Biochemist: The target is NADH dehydrogenase [ubiquinone] 1 alpha subcomplex assembly factor 3 from Thalassiosirales.

Target sequence: MSEIRRGTDLLEESLTHGPHRKIILESYAPSGFDIKGLAQVGNTPVEGDEIGQDKIVHMNGSIAVFPDMCFLWNVSTPEEVTLESLSVVKLYRPLVEYLFIGCDQPLPPRELNRIKKEFRMKDVVVEQMDIMNAMGTFNILNGEDRRVACVLVMEKNFEEEGKKV

Starting minibinder: MRERLIRIYANNLQIMLDIYEAQYRRMKRNGASPEELERYRREMAADLEESIEEMDEMLREAR

Structure prediction before any mutation:
């Protein structure tokens, strides 16, 4: 059964039309995440070839990841994952279909239920899973042009010289 | 606790502004009309104001 296209907001069309970079989550280690596809580091554009970026950027902490953008995210414990700290997801346009919360520790159940409920009101499905599964699921769905975001929680950030944090 | 919340809040606001700037530039590159760009600006400003009010409420309650 083919996908049924509903009428789209003109803003969504302008945001999704044409070529754009895709974030790929390459690897995960205690020191952070290696990613491809980042358009800029801080305010400095990342020089890249066409769509498939060859340069790997190391992000040395928790990250918030969207189809074409990735940000260091100042959440370092499961308890800091809240509806409020996830508010950045609601700003991204077009609104994602799925939000994956990659965290190897359980989130507080009451807050996770609150998050799921509020995002469901906007038709966003929220699922918690471990970090590796969140990375793999994001890569697959983003590669299929599905509208997905993920947040990956890394406890105890280790800062390295010369990196933006 | 309150200092940590402020750091999380500040980081969230910066991410929101970065998303807005990147998506505004993308819409421009994709040929969005001035009317589409202004609509996006208004919608994002409203969302930012709402987020700011929610975080201010949290900070007041964490006093």
């Amino acid at each position: 059964m083919s996908e049924i296209r509903r009428g789209t907001d003109l803003l969504e069309e302008s945001l999704t039309h044409g070529p754009h970079r895709k974030i790929i989550l390459e690897s995960y280690a205690p020191s952070g995440f290696d990613i491809k596809g980042l358009a800029q580091v801080g305010n400095t554009p990342v020089e890249g070839d066409e769509i498939g970026q060859d340069k790997i950027v190391h992000m040395n902490g928790s990250i918030a990841v969207f189809p074409d953008m990735c940000f260091l995210w100042n959440v370092s414990t499961p308890e800091e994952v809240t509806l409020e700290s996830l508010s950045v997801v609601k700003l991204y346009r077009p609104l994602v279909e799925y939000l994956f919360i990659g965290c190897d520790q359980p989130l507080p159940p009451r807050e996770l239920n609150r998050i799921k409920k509020e995002f469901r009101m906007k038709d966003v499905v929220v699922e918690q899973m471990d970090i590796m599964n969140a990375m793999g699921t994001f890569n697959i769905l983003n590669g299929e042009d599905r509208r997905v975001a993920c947040v990956l929680v890394m406890e105890k950030n280790f800062e390295e010289e010369g990196k933006k944090v | 606790m309150r200092e940590r919340l402020i750091r999380i809040y500040a980081n969230n606001l910066q991410i929101m502004l970065d998303i807005y700037e990147a998506q505004y530039r993308r819409m421009k590159r994709n040929g969005a009309s001035p009317e589409e760009l202004e609509r996006y600006r208004r919608e994002m400003a409203a969302d930012l104001e709402e987020s700011i009010e929610e975080m201010d409420e949290m900070l007041r309650e964490a006093r």

Structural biologist: All structures and binding effects discussed here are predicted, not measured.

Biochemist: The binder's M58, in helix 2, rests against target E84. Should M58R go into affinity maturation?

Structural biologist: Yes, it is predicted to boost binding, and this mutant becomes the baseline. Arginine keeps the contact and adds a salt bridge to E84, which binder Y9 now touches too. That pairing probably outweighs repulsion from the target's nearby R114.

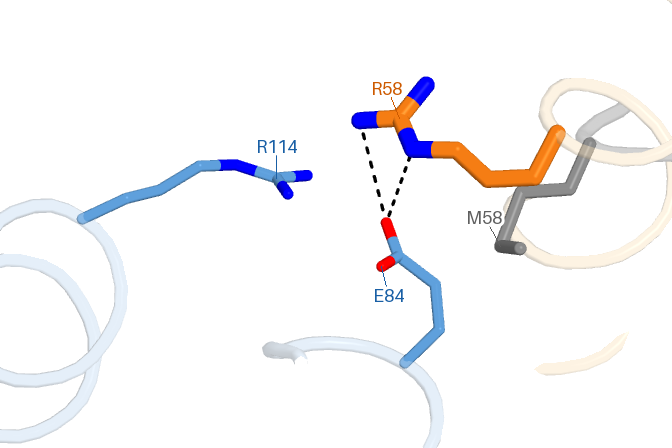
M58R beside target E84 and R114, with the old side chain gray, the new one orange and target residues blue. Here and below, any dashes link polar atoms that lie close in one sampled model; the text follows the consensus of the predictions, so the two can differ.

Biochemist: In helix 1, binder R4 hydrogen-bonds to target N74 and S76 and pairs with E80, while binder M16 touches S87, V88 and L91. Does R4K/M16F bind better or worse than the baseline?

Structural biologist: Neither; predicted binding is about the same, so the baseline stays. Lysine keeps S76 and E80 but loses N74, and phenylalanine retains only L91. Preserving charge and hydrophobic character may suffice.

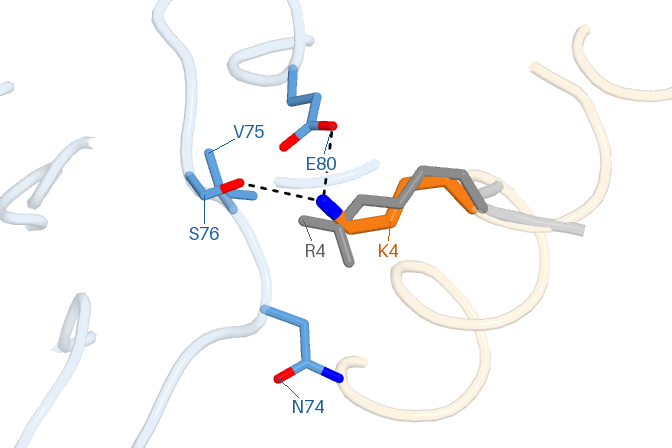
R4K with target N74, V75, S76 and E80.

Biochemist: Binder E21 in helix 1 has no steady partner, and Y40 in helix 2 touches target L11. Does E21R/Y40F give better affinity?

Structural biologist: No, computed affinity is about equal, and neither mutation is kept. R21 also finds no lasting partner, while F40 still meets L11, suggesting the hydroxyl is dispensable.

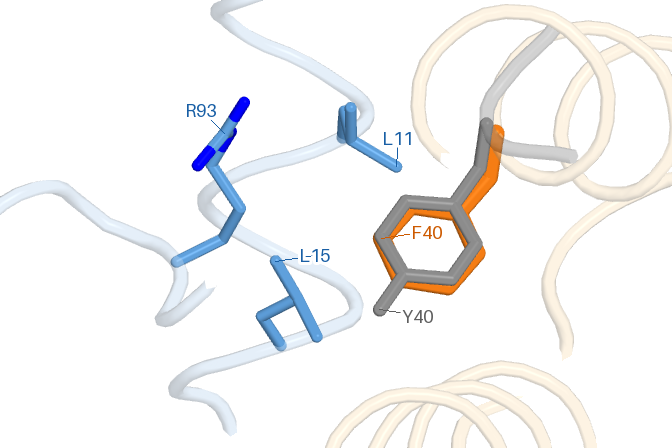
Y40F with target L11, L15 and R93.

Biochemist: On helix 1, binder I19 sits against target F66, F71 and Y92. Binder R26 touches L15 and H20, bonds to the L15 backbone and pairs with D68. Is I19G/R26N worth pursuing?

Structural biologist: No, it is predicted to bind far worse. No reliable bound arrangement emerges, so the new contacts are unknown. Glycine presumably uncovers the aromatic patch and loosens the helix, while asparagine cannot form the salt bridge.

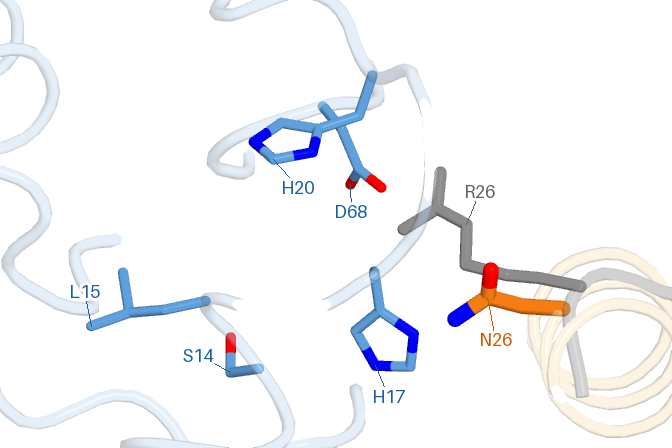
R26N with target S14, L15, H17, H20 and D68.

Biochemist: Binder M27, late in helix 1, lies against target L11, S14 and L15. Does M27Y leave binding unchanged?

Structural biologist: Yes, modelled binding is about level, and the baseline stands. Tyrosine gives up those contacts and only grazes target R93, so methionine's packing probably contributes little.

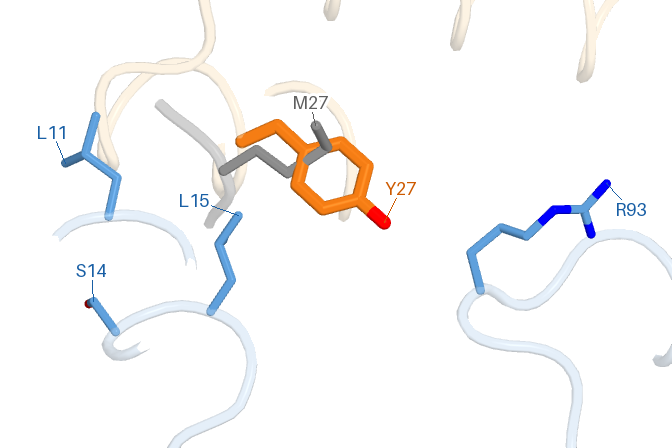
M27Y with target L11, S14, L15 and R93.

Biochemist: Binder D18, midway along helix 1, touches target F71. Should D18I/M27F, which also replaces that methionine, go into maturation?

Structural biologist: It's optional; predicted binding seems unaffected, and neither is carried forward. I18 still meets F71, and F27 keeps methionine's three partners. Extra hydrophobicity here apparently buys little.

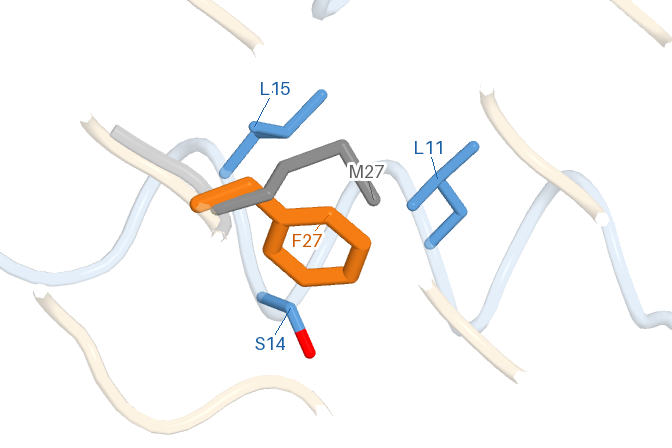
M27F with target L11, S14 and L15.

Biochemist: A32, in the binder's loop, only brushes target S14. If I order A32L, should I expect better or worse binding?

Structural biologist: Expect about the same, so alanine stays. Leucine makes fuller contact with S14, but binder E36 loses target L10, perhaps an even trade.

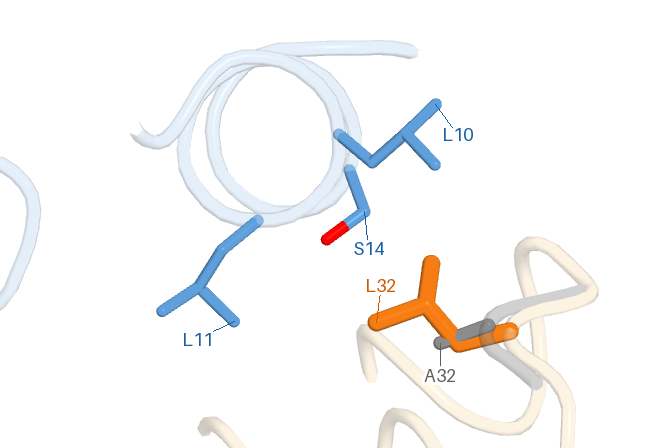
A32L with target L10, L11 and S14.

Biochemist: Binder R39, in helix 2, makes no lasting contact. Does R39A improve affinity?

Structural biologist: No, predicted affinity is about equal, and the baseline is retained. Alanine finds no partner either. Binder Q23 and M27 lose some packing around target L15, apparently at little cost.

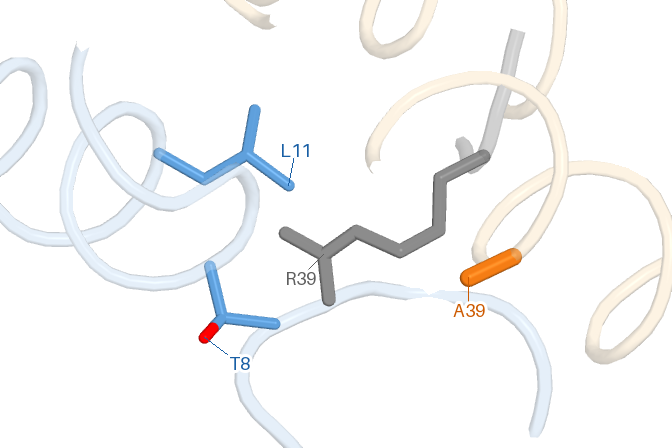
R39A with target T8 and L11.

Biochemist: In helix 1, binder N11 hydrogen-bonds to the target backbone at L72 and N74 and touches W73, while binder N12 meets S85 and V88. Is N11G/N12T worth pursuing?

Structural biologist: No, computed binding is worse. T12 keeps S85 and bonds to N74, but G11 hardly reaches N74. Losing the backbone bonds is a plausible cause, though the two mutations' effects cannot be separated.

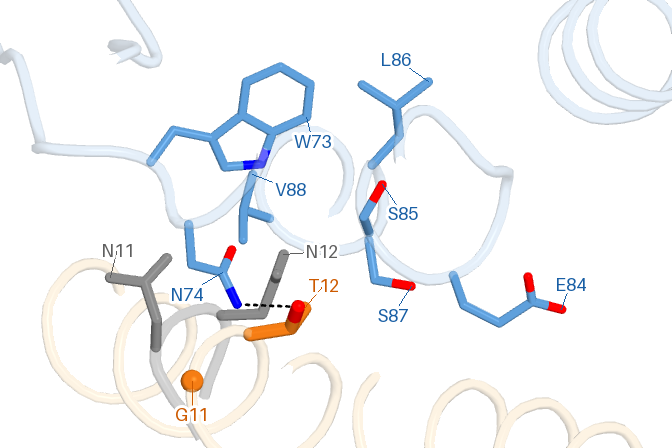
N11G/N12T with target W73, N74 and E84 through V88.

Biochemist: Binder I8 touches target E80, and N30, at the far end of the same helix, bonds to the target backbone at S14 and H17. Does I8A/N30V leave binding unchanged?

Structural biologist: No, predicted binding goes down, so both are dropped. A8 touches target N74 instead, and V30 meets L10. Valine's side chain cannot hydrogen-bond and alanine offers less surface; either could contribute.

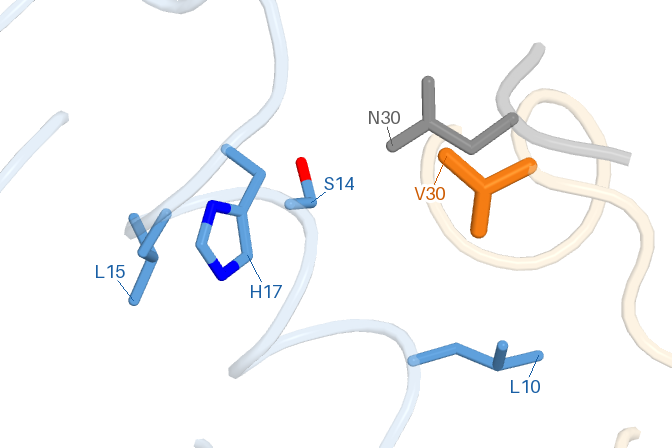
N30V with target L10, S14, L15 and H17.

Biochemist: Back to binder D18, on target F71, and binder R26, which engages L15, H20 and D68. Should D18Y/R26F go into maturation?

Structural biologist: It's optional, as modelled binding seems unaffected; the baseline stays. Y18 keeps F71, while F26 moves onto target L10, L11 and S14. That new packing may make up for the lost salt bridge.

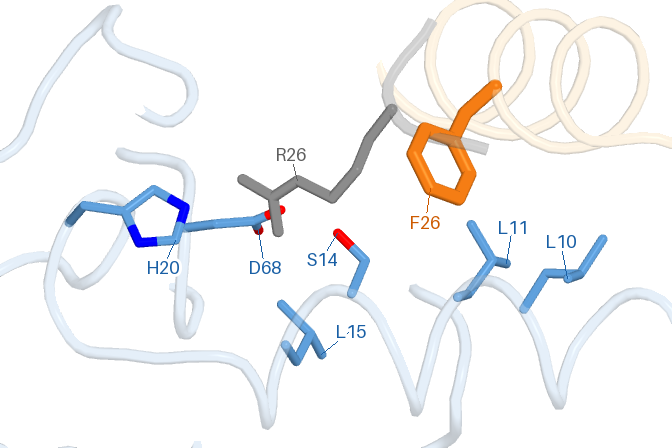
R26F with target L10, L11, S14, L15, H20 and D68.

Biochemist: N11P/R26D replaces the same arginine, plus the asparagine that bonds to target L72 and N74. Better or worse than the baseline?

Structural biologist: Far worse in the prediction, so it is discarded. P11 touches N74 without those bonds, D26 puts a negative charge near target D68, and binder R4 loses its hydrogen bonds. Repulsion and a proline-distorted helix probably both hurt.

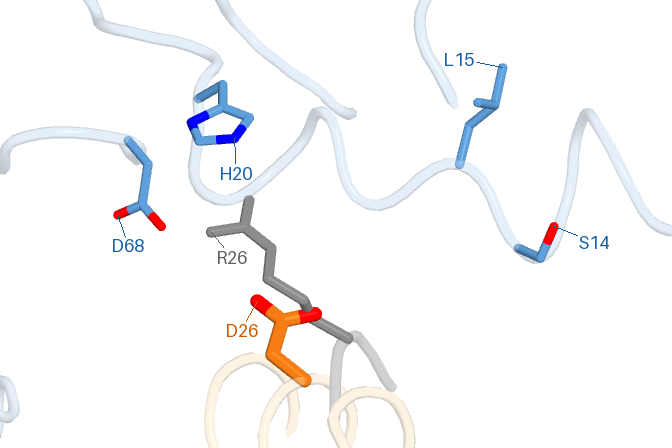
R26D with target S14, L15, H20 and D68.

Biochemist: Binder N12 nestles against target S85 and V88, and E43 in helix 2 skims target L11. Does N12R/E43Q give better affinity?

Structural biologist: No, computed affinity is much poorer, and neither is kept. R12 shifts to target E84, bonding to its backbone, while Q43 grazes R93. I suspect arginine is too large for the asparagine's site, though it isn't tested alone.

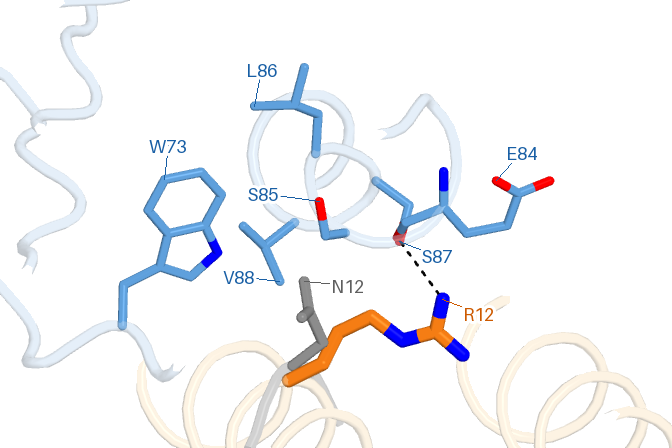
N12R with target W73 and E84 through V88.

Biochemist: Binder I15, in helix 1, sits among target F71, W73 and V88, and binder M27 still lies on L11, S14 and L15. Is I15L/M27L worth pursuing?

Structural biologist: No, it is expected to bind worse. The binder's new L15 misses W73, its N11 loses W73 and the L72 bond, and its L27 has no stable partner. Since M27Y sheds its contacts harmlessly, the altered branching at position 15 is the likelier cause.

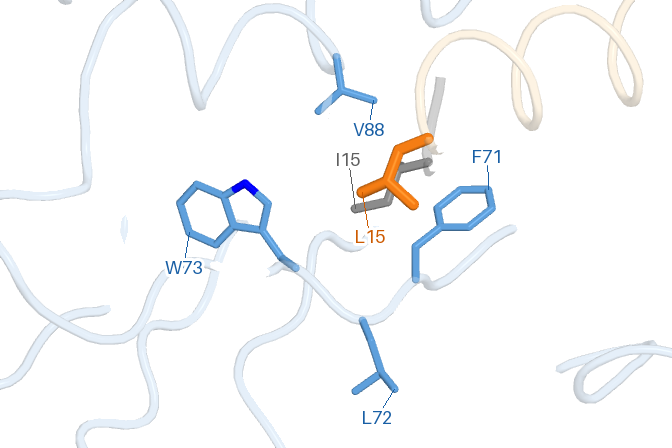
I15L with target F71, L72, W73 and V88.

Biochemist: Binder A22 in helix 1 touches target M69. D47 in helix 2 touches target L91 and pairs with R93. Does A22I/D47V leave binding unchanged?

Structural biologist: No, predicted binding goes up, and both join M58R in the new baseline. I22 stays on M69, while V47 gives up the salt bridge and lies against target K90 and L91. Binder N12 gains a hydrogen bond to S87, and binder Q23 one to the L91 backbone. Better nonpolar coverage may explain it, but neither mutation can be credited alone.

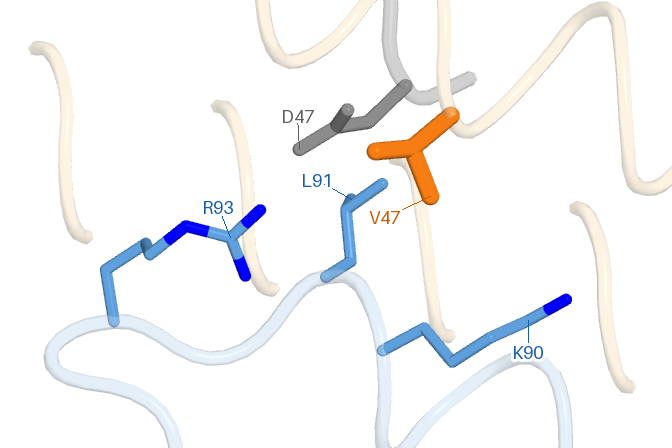
D47V with target K90, L91 and R93.

Biochemist: Binder I15 still contacts target F71, W73 and V88. Should I15A go into maturation?

Structural biologist: No, it seems to undermine modelled binding. Alanine reaches only F71, and binder N11 and N12 lose packing on W73 and V88, respectively. This hydrophobic site apparently needs filling.

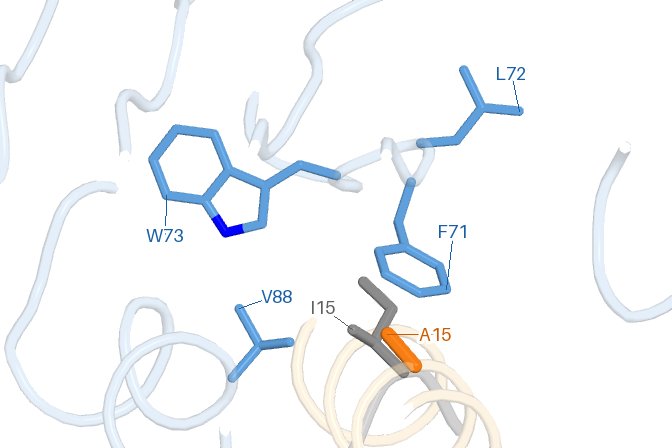
I15A with target F71, L72, W73 and V88.

Biochemist: Binder Q23, in helix 1, hydrogen-bonds to the target backbone at L91 and R93. Would Q23V bind better or worse?

Structural biologist: Worse; predicted binding drops, so glutamine stays. Valine scarcely reaches either residue, and binder N12 loses its bonds to S85 and S87. Glutamine's length and amide probably both matter.

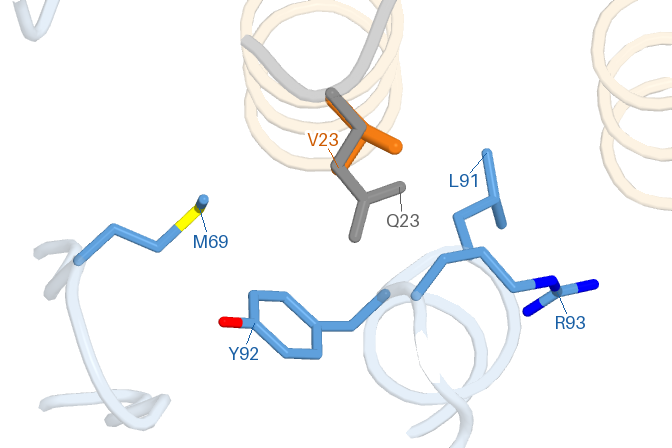
Q23V with target M69, L91, Y92 and R93.

Biochemist: Binder D18 rests on target F71, and binder M27 now on L11 and L15. Does D18P/M27D improve affinity?

Structural biologist: No, computed affinity is far poorer, and the baseline holds. P18 still touches F71, while D27 has no lasting contact. Both positions tolerate other replacements, so the likely trouble is a mid-helix proline, a charge beside the target's leucines, or both.

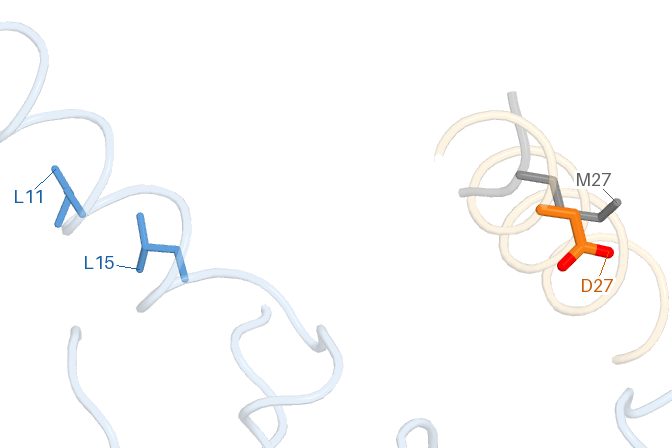
M27D with target L11 and L15.

Biochemist: Which design comes out best overall?

Structural biologist: A22I/D47V/M58R, which is predicted to bind far better than the start, with a confidently modelled interface.

Final sequence: MRERLIRIYANNLQIMLDIYEIQYRRMKRNGASPEELERYRREMAAVLEESIEEMDERLREAR

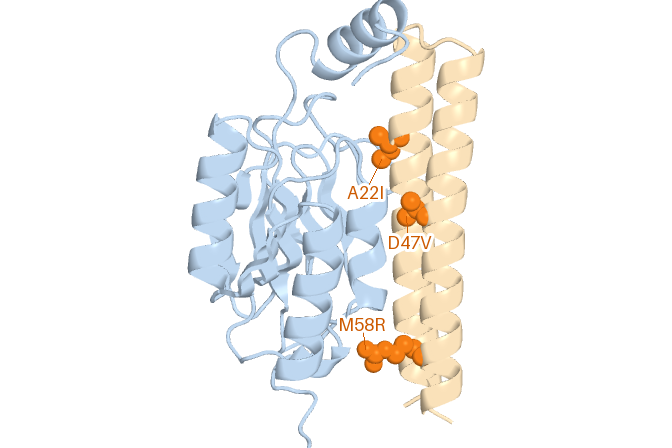
The final complex, with the target pale blue, the binder pale orange and the A22I, D47V and M58R side chains as orange spheres.

Biochemist: So what does this target want from a binder?

Structural biologist: The predictions favor an unbroken helix 1 with a hydrophobic center: isoleucine at 15 against target F71, W73 and V88, and I19 against F66, F71, L91 and Y92. Around it they favor amides that bond to the target backbone, at binder N11, N12, Q23 and perhaps N30, though only Q23 is tested alone. The gains come from arginine at 58, which ends up paired with target E84 and E111, and from branched nonpolar residues at 22 and 47 together, facing target M69 and L91.

Binder position 4 accepts either arginine or lysine opposite target E80, and positions 18, 21, 27, 32, 39 and 40 allow some variety. The predictions disfavor mutants that put proline or glycine in helix 1, shrink or reshape I15, place arginine at 12, or bring aspartate to 26 or 27, beside the target's D68 and leucines.